The target is a bacterial DapH/DapD/GlmU-related protein. Its site lies mainly near the N-terminus, where a short β-strand offers backbone hydrogen bonds and is flanked by loops bearing hydrophobic and charged side chains.

Target sequence: MIEIGDNVRITSGVRFVTHDGGVWVLRHKYPELSDIDLFGKIRIGNNVHIGFNAIIMPGVTIGDNCIIGCGTIVTHDIPANSIVVGVPGRVIESVGEYAAKHDDD

Starting minibinder, 88 residues: GLQRFKLEDLILNARGRIVTANLVDGTSATFTDAKIVLDDDGVLTVKTPQGTLRIDFSADPDDPDGYNIAEVDLKDENALKPSPDALQ

Structure prediction before any mutation:
Amino acid sequence: MIEIGDNVRITSGVRFVTHDGGVWVLRHKYPELSDIDLFGKIRIGNNVHIGFNAIIMPGVTIGDNCIIGCGTIVTHDIPANSIVVGVPGRVIESVGEYAAKHDDD
Amino acid sequence: GLQRFKLEDLILNARGRIVTANLVDGTSATFTDAKIVLDDDGVLTVKTPQGTLRIDFSADPDDPDGYNIAEVDLKDENALKPSPDALQ
Repeated sequence: MIEIGDNVRITSGVRFVTHDGGVWVLRHKYPELSDIDLFGKIRIGNNVHIGFNAIIMPGVTIGDNCIIGCGTIVTHDIPANSIVVGVPGRVIESVGEYAAKHDDD
Repeated sequence: GLQRFKLEDLILNARGRIVTANLVDGTSATFTDAKIVLDDDGVLTVKTPQGTLRIDFSADPDDPDGYNIAEVDLKDENALKPSPDALQ
């Protein structure tokens, strides 16, 4: 249920959600869906940091060189070179922009 | 034997089959030839020639510190050694 690249840092409290338990509601409301299950493979690229207590939802792909902030709930695919925070997770800047802010040149 | 540790973070180089486990007590170990499997219950299993690490990312709400627990069954009881700056 997961593919992980290289140099991926997973800090404590991080959760990977591989199954959409909300199908419980669909099974009860729609008899034709009584057997429905929704799983989503999670894919993580290279050089990714996943901060404390972040949650990765089913079917999400995280591109290369991403920083997922502490407590973020990632509900959508994340493009490469992104910094993501919040609930739901949003790209707030690129890694390049982040690096430029901390360049001591 | 089976041991339990509080996990600070896990650094995965899955294509290179390398895993580094950093524990909250400062212990750090790097394993090669690692096979990484995440099951439907959110349990990550890392199988290595040195032994098996089992990490439950579906954190128990009864854990007072909120850290994930690494259950470790190592062939070499010293495979998880403190870093030079580790707490005893």

Binder residues 8–13 pair with the target strand, while binder Leu38 and Phe57 meet hydrophobic side chains nearby. All structures and changes in binding described here are computed, not measured. Each variant is made from the best design so far, called the parent, which is replaced only when a variant improves on it.

For E77A with L87R, the predicted effect on binding is essentially nil. Neither loop position holds a steady contact with the target, before or after. Some contacts lapse elsewhere, including that of binder Ile11 with target Arg9, without evident cost.

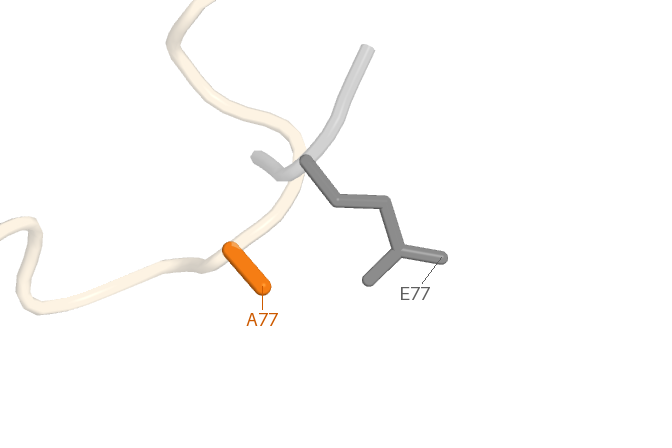
Close-up of E77A, with the old side chain gray and the new one orange; target residues, blue in other close-ups, are too distant to appear. These views use one predicted model apiece and draw its polar contacts as dashes; only those that persist from model to model count as bonds in the text.

L12E with Y67Q, compared with the parent, is predicted to reduce affinity greatly. Binder Leu12 lies against target Ile4 and Ile10 and pairs with the backbone of Asn7 and Val8, while binder Tyr67 touches target Ser12. The variant cannot be placed reliably. Burying a carboxylate among isoleucines is a plausible cause, although the two mutations are not separated.

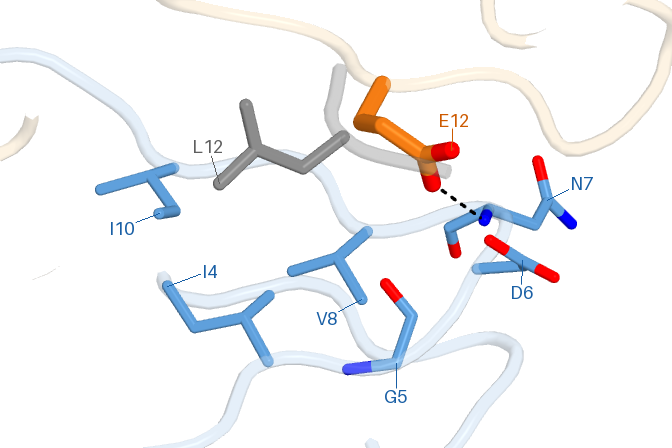
L12E beside target Ile4, Asn7, Val8 and Ile10.

Our calculations indicate that D9P disfavors complex formation. Binder Asp9 rests against target Arg9 and Thr11, forming a salt bridge with the arginine. Proline removes the charge and suits β-strands poorly, but no dependable complex emerges to show which matters.

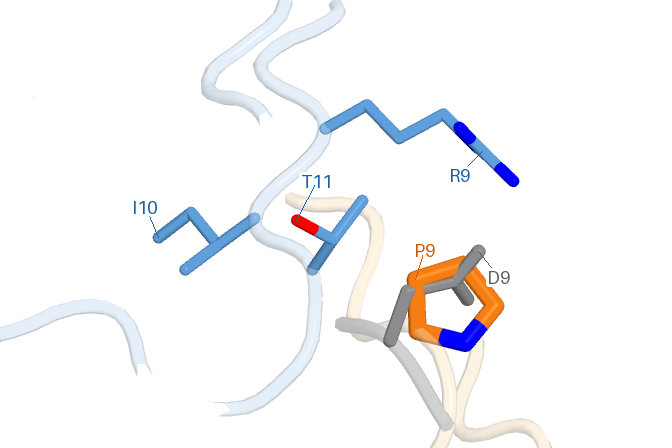
D9P beside target Arg9, Ile10 and Thr11.

N13L is expected to lower affinity. Binder Asn13 touches target Asp6 and hydrogen-bonds to the backbone of Asn7. A leucine side chain cannot make that bond, which may explain the loss, though the variant's binding geometry is uncertain.

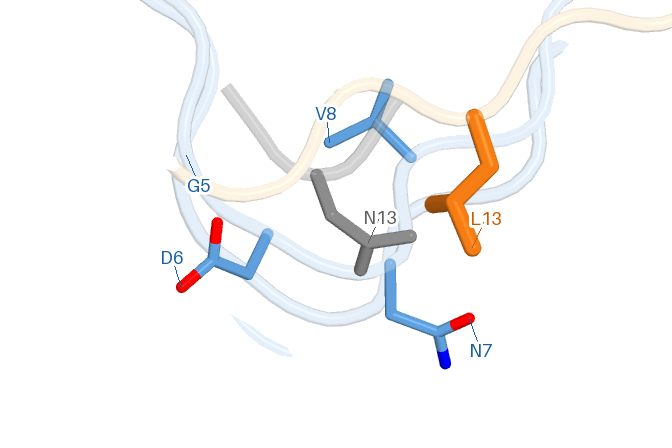
N13L, laid onto the parent's pose, near target Gly5, Asp6, Asn7 and Val8.

When G16R is applied, modelled binding strengthens. Binder Gly16 reaches target Asp6 only through a backbone hydrogen bond. Arginine keeps that bond and adds a salt bridge to the same aspartate, so charge complementarity probably accounts for the gain. This variant becomes the parent.

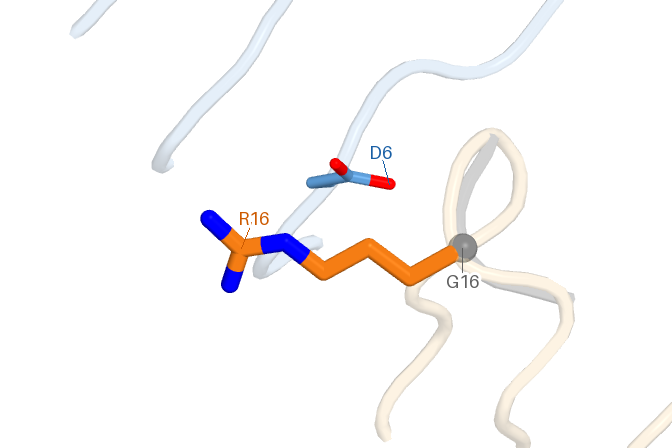
G16R beside target Asp6.

For A14P with S58N, predicted affinity moves upward. Binder Ala14 touches target Ile4 and makes backbone hydrogen bonds to Gly5 and Asp6. Proline gives up the bonds but fits against all three residues, and may stiffen the loop. Binder Ser58 has no steady partner, whereas Asn58 bonds through its backbone to target Arg15 and through its side chain to the backbone of Phe16. Binder Asp40 and Ala59 also gain bonds to target Met1 and Arg15, respectively, while some bonds to target Ser12 disappear. Neither mutation can be credited alone, and both are carried forward.

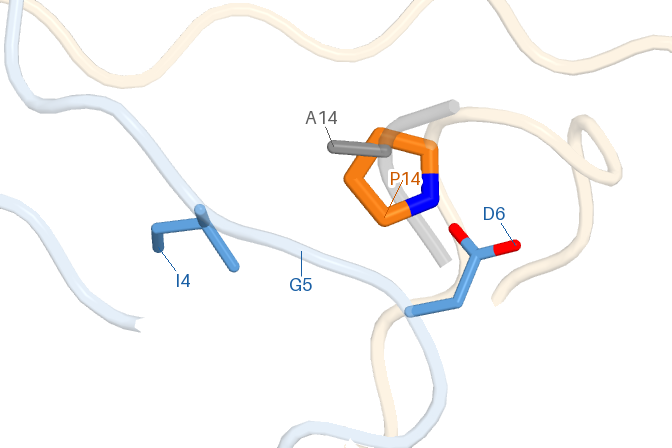
A14P beside target Ile4, Gly5 and Asp6.

L10A with F57V is predicted to reduce affinity sharply relative to this parent. Binder position 10 keeps its backbone pairing with target Ile10. However, the ring of binder Phe57 covers target Ile10 and Phe16, whereas valine only grazes Val14 and Arg15. Lost hydrophobic packing is a likely explanation, though the alanine may contribute.

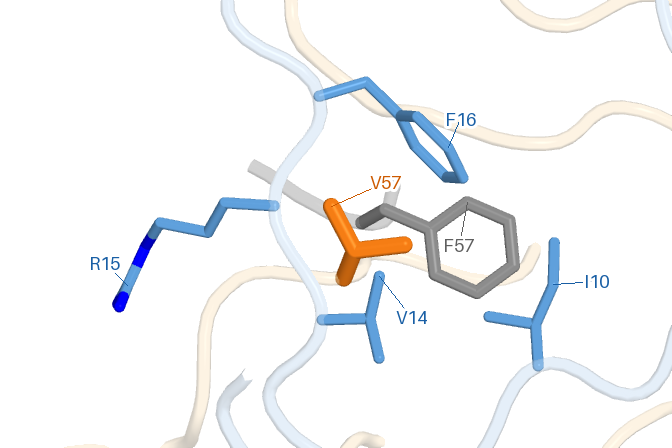
F57V among target Ile10, Val14, Arg15 and Phe16.

The calculations suggest that N58D with D60W disfavors the complex. Binder Asp58 trades the bonds to target Arg15 and Phe16 for one to Thr18, consistent with a carboxylate's inability to donate a hydrogen bond as an amide does. Binder Trp60 leans on target Arg15, which Asp60 hardly reaches, but binder Ala59 loses its bond to that residue. The new contacts apparently fail to compensate.

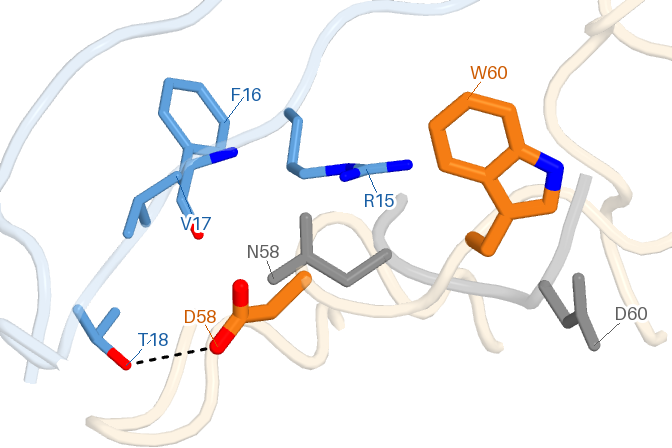
N58D and D60W near target Arg15, Phe16, Val17 and Thr18.

D39G with F57V is expected to lower affinity substantially. Binder position 39 is peripheral in both forms, although glycine could loosen its strand, and neighboring Leu38 loses its backbone pairing with target Ile2. Binder Val57 retains target Phe16 but loses Ile10. Both variants containing this valine thus fare poorly, though neither isolates it.

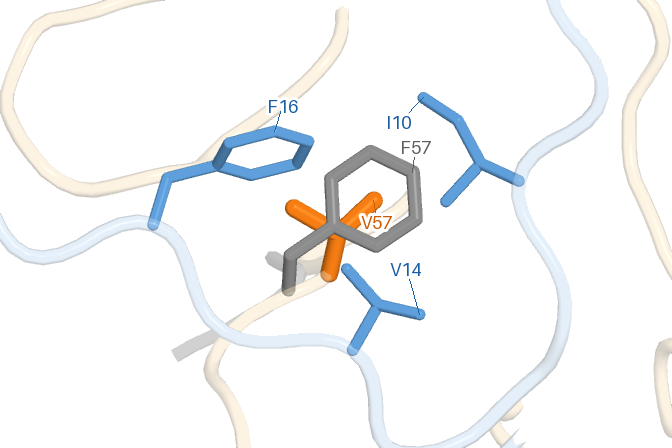
F57V beside target Ile10, Val14 and Phe16.

When L10V and L87R are introduced, computed binding strengthens. Binder Val10 keeps the backbone pairing with target Ile10, binder Leu12 regains a lapsed contact with target Ile4, and position 87 still has no steady partner. Valine's preference for β-strands may help, but the contacts do not establish which mutation is responsible. Both pass into the parent.

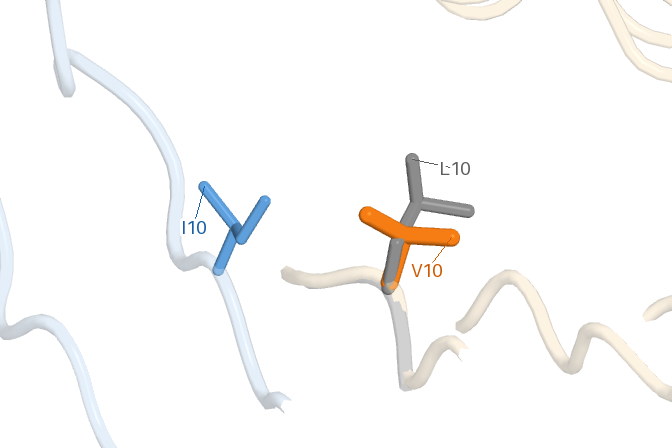
L10V beside target Ile10.

For F57I alone, predicted affinity moves steeply downward. Isoleucine still reaches target Ile10 and Phe16, yet binder Val37, Leu38 and Asp40 lose contacts with target Met1, Ile2 and Phe39, respectively. Hydrophobicity therefore seems insufficient here. The broad aromatic ring may seat the binder so that the adjoining patch can close.

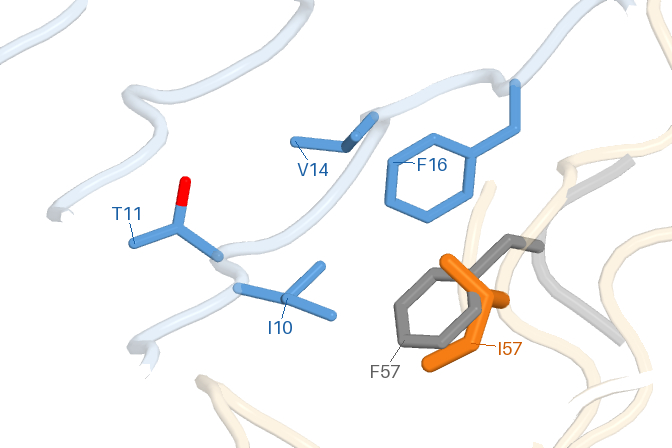
F57I among target Ile10, Thr11, Val14 and Phe16.

V10I with A86T, compared with the parent, is predicted to reduce affinity. Backbone pairing with target Ile10 persists, binder position 86 makes no lasting contact, and binder Tyr67 even gains contacts with target Gly13 and Asn53. These changes do not explain the decline. Since isoleucine also favors strands, strand preference alone cannot account for the results at binder position 10.

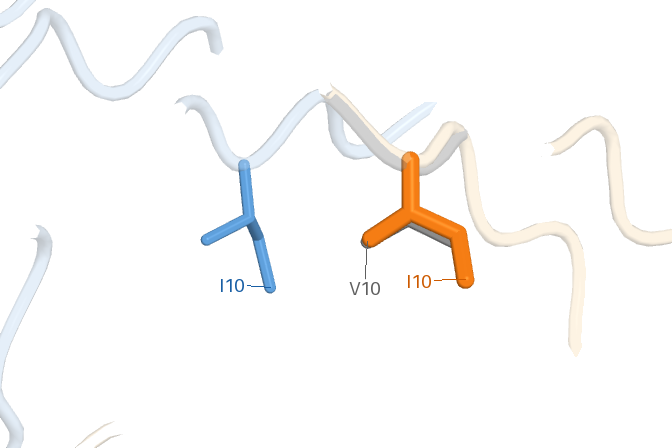
V10I beside target Ile10.

Our calculations indicate that D9P, made in the current parent, strongly disfavors complex formation. Proline still lies against target Arg9 and Thr11, but the salt bridge is gone, as is the backbone bond between binder Glu8 and target Ser12. This suggests that both charge and strand geometry suffer, which would also fit the earlier D9P result.

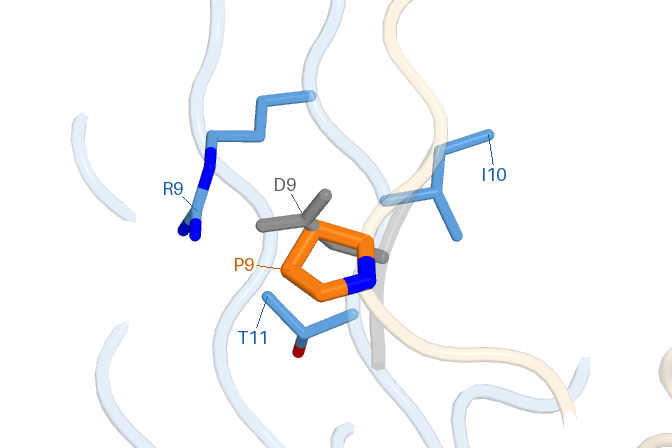
D9P with target Arg9, Ile10 and Thr11.

E8T is expected to lower affinity. Either residue pairs with target Ser12 through the backbone, and binder Asn13 gains a contact with target Asp6, so the contacts offer no clear reason.

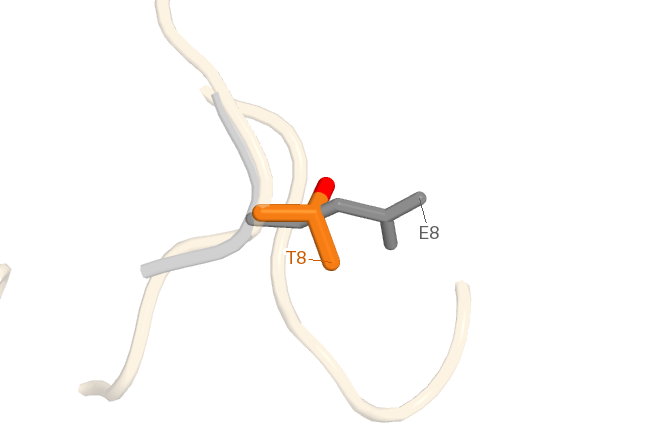
E8T, with no target residue near enough to draw.

When E8D and K35N are applied, modelled binding persists about unchanged. Binder Asp8 preserves the backbone bond to target Ser12, and binder position 35 has no stable target contact in either form. Set beside the threonine result, this hints that negative charge at position 8 matters more than length. The parent is retained.

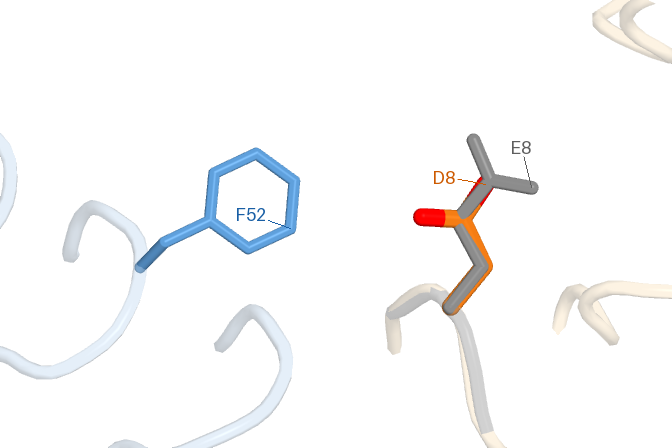
E8D near target Phe52.

For D40S with F57L, predicted binding falls markedly. Binder Asp40 hydrogen-bonds to target Met1 and Thr18 and rests on Phe39, whereas serine merely brushes the first two. Binder Leu57 still meets target Ile10 and Phe16, but binder Leu38 loses its pairing with target Ile2, as in the other variants lacking Phe57. Either mutation could contribute.

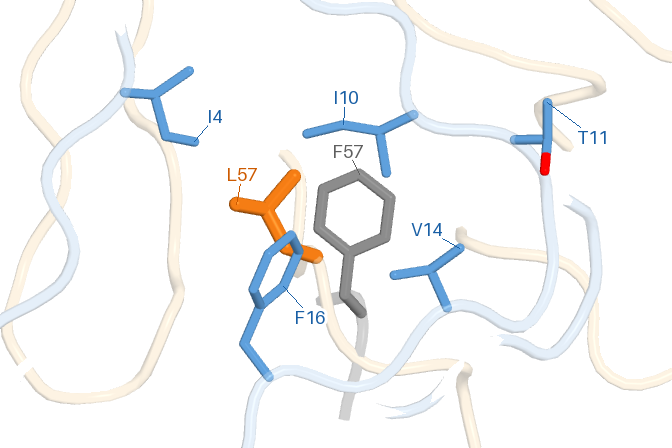
F57L among target Ile4, Ile10, Val14 and Phe16.

E8K with L12R is predicted to leave affinity far below that of the parent. No trustworthy arrangement replaces the parent's backbone bonds to target Ser12, Asn7 and Val8. Lysine reverses the charge at binder position 8, and arginine puts a charge where binder Leu12 meets target Ile4. The result recalls L12E, although neither substitution of Leu12 is tested alone.

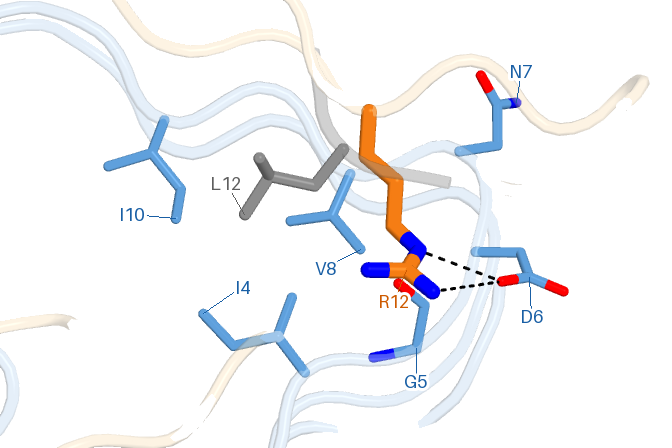
L12R beside target Ile4, Asp6, Val8 and Ile10.

The best design carries L10V, A14P, G16R, S58N and L87R. It is predicted to bind far better than the starting design, through a confidently modelled interface.

Its sequence is: GLQRFKLEDVILNPRRRIVTANLVDGTSATFTDAKIVLDDDGVLTVKTPQGTLRIDFNADPDDPDGYNIAEVDLKDENALKPSPDARQ

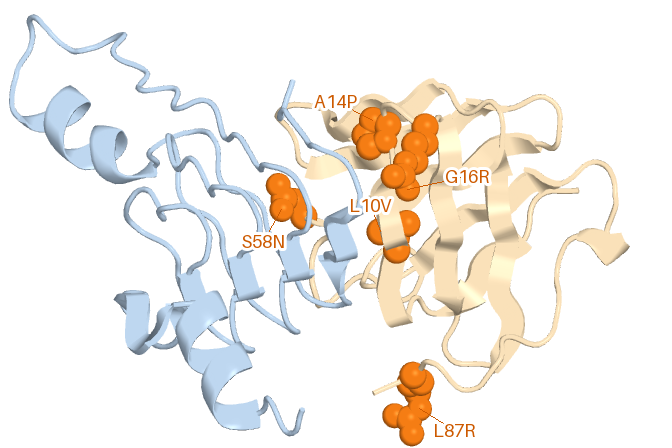
The whole final complex, with the target pale blue, the binder pale orange and side chains that differ from the start as orange spheres.

The predictions favor a binder whose residues 8–13 form a regular strand along target Asn7 to Ser12. Within that strand they prefer an acidic residue at 8, aspartate at 9 opposite target Arg9, leucine at 12 against target Ile4, and a hydrogen-bonding asparagine at 13. Valine at 10 is favored more tentatively, having been tested only alongside another mutation. In the following loop, arginine at 16 suits target Asp6, although its salt bridge is not among the final model's steady contacts. Binder Pro14 and Asn58 are favored as a pair.

Beside the strand, the predictions call for phenylalanine at binder position 57, covering target Ile10 and Phe16, with binder Leu38 and Asp40 holding the target's N-terminus. They argue against smaller aliphatic residues at 57, proline at 9, leucine at 13 and, less directly, a charge of either sign at 12.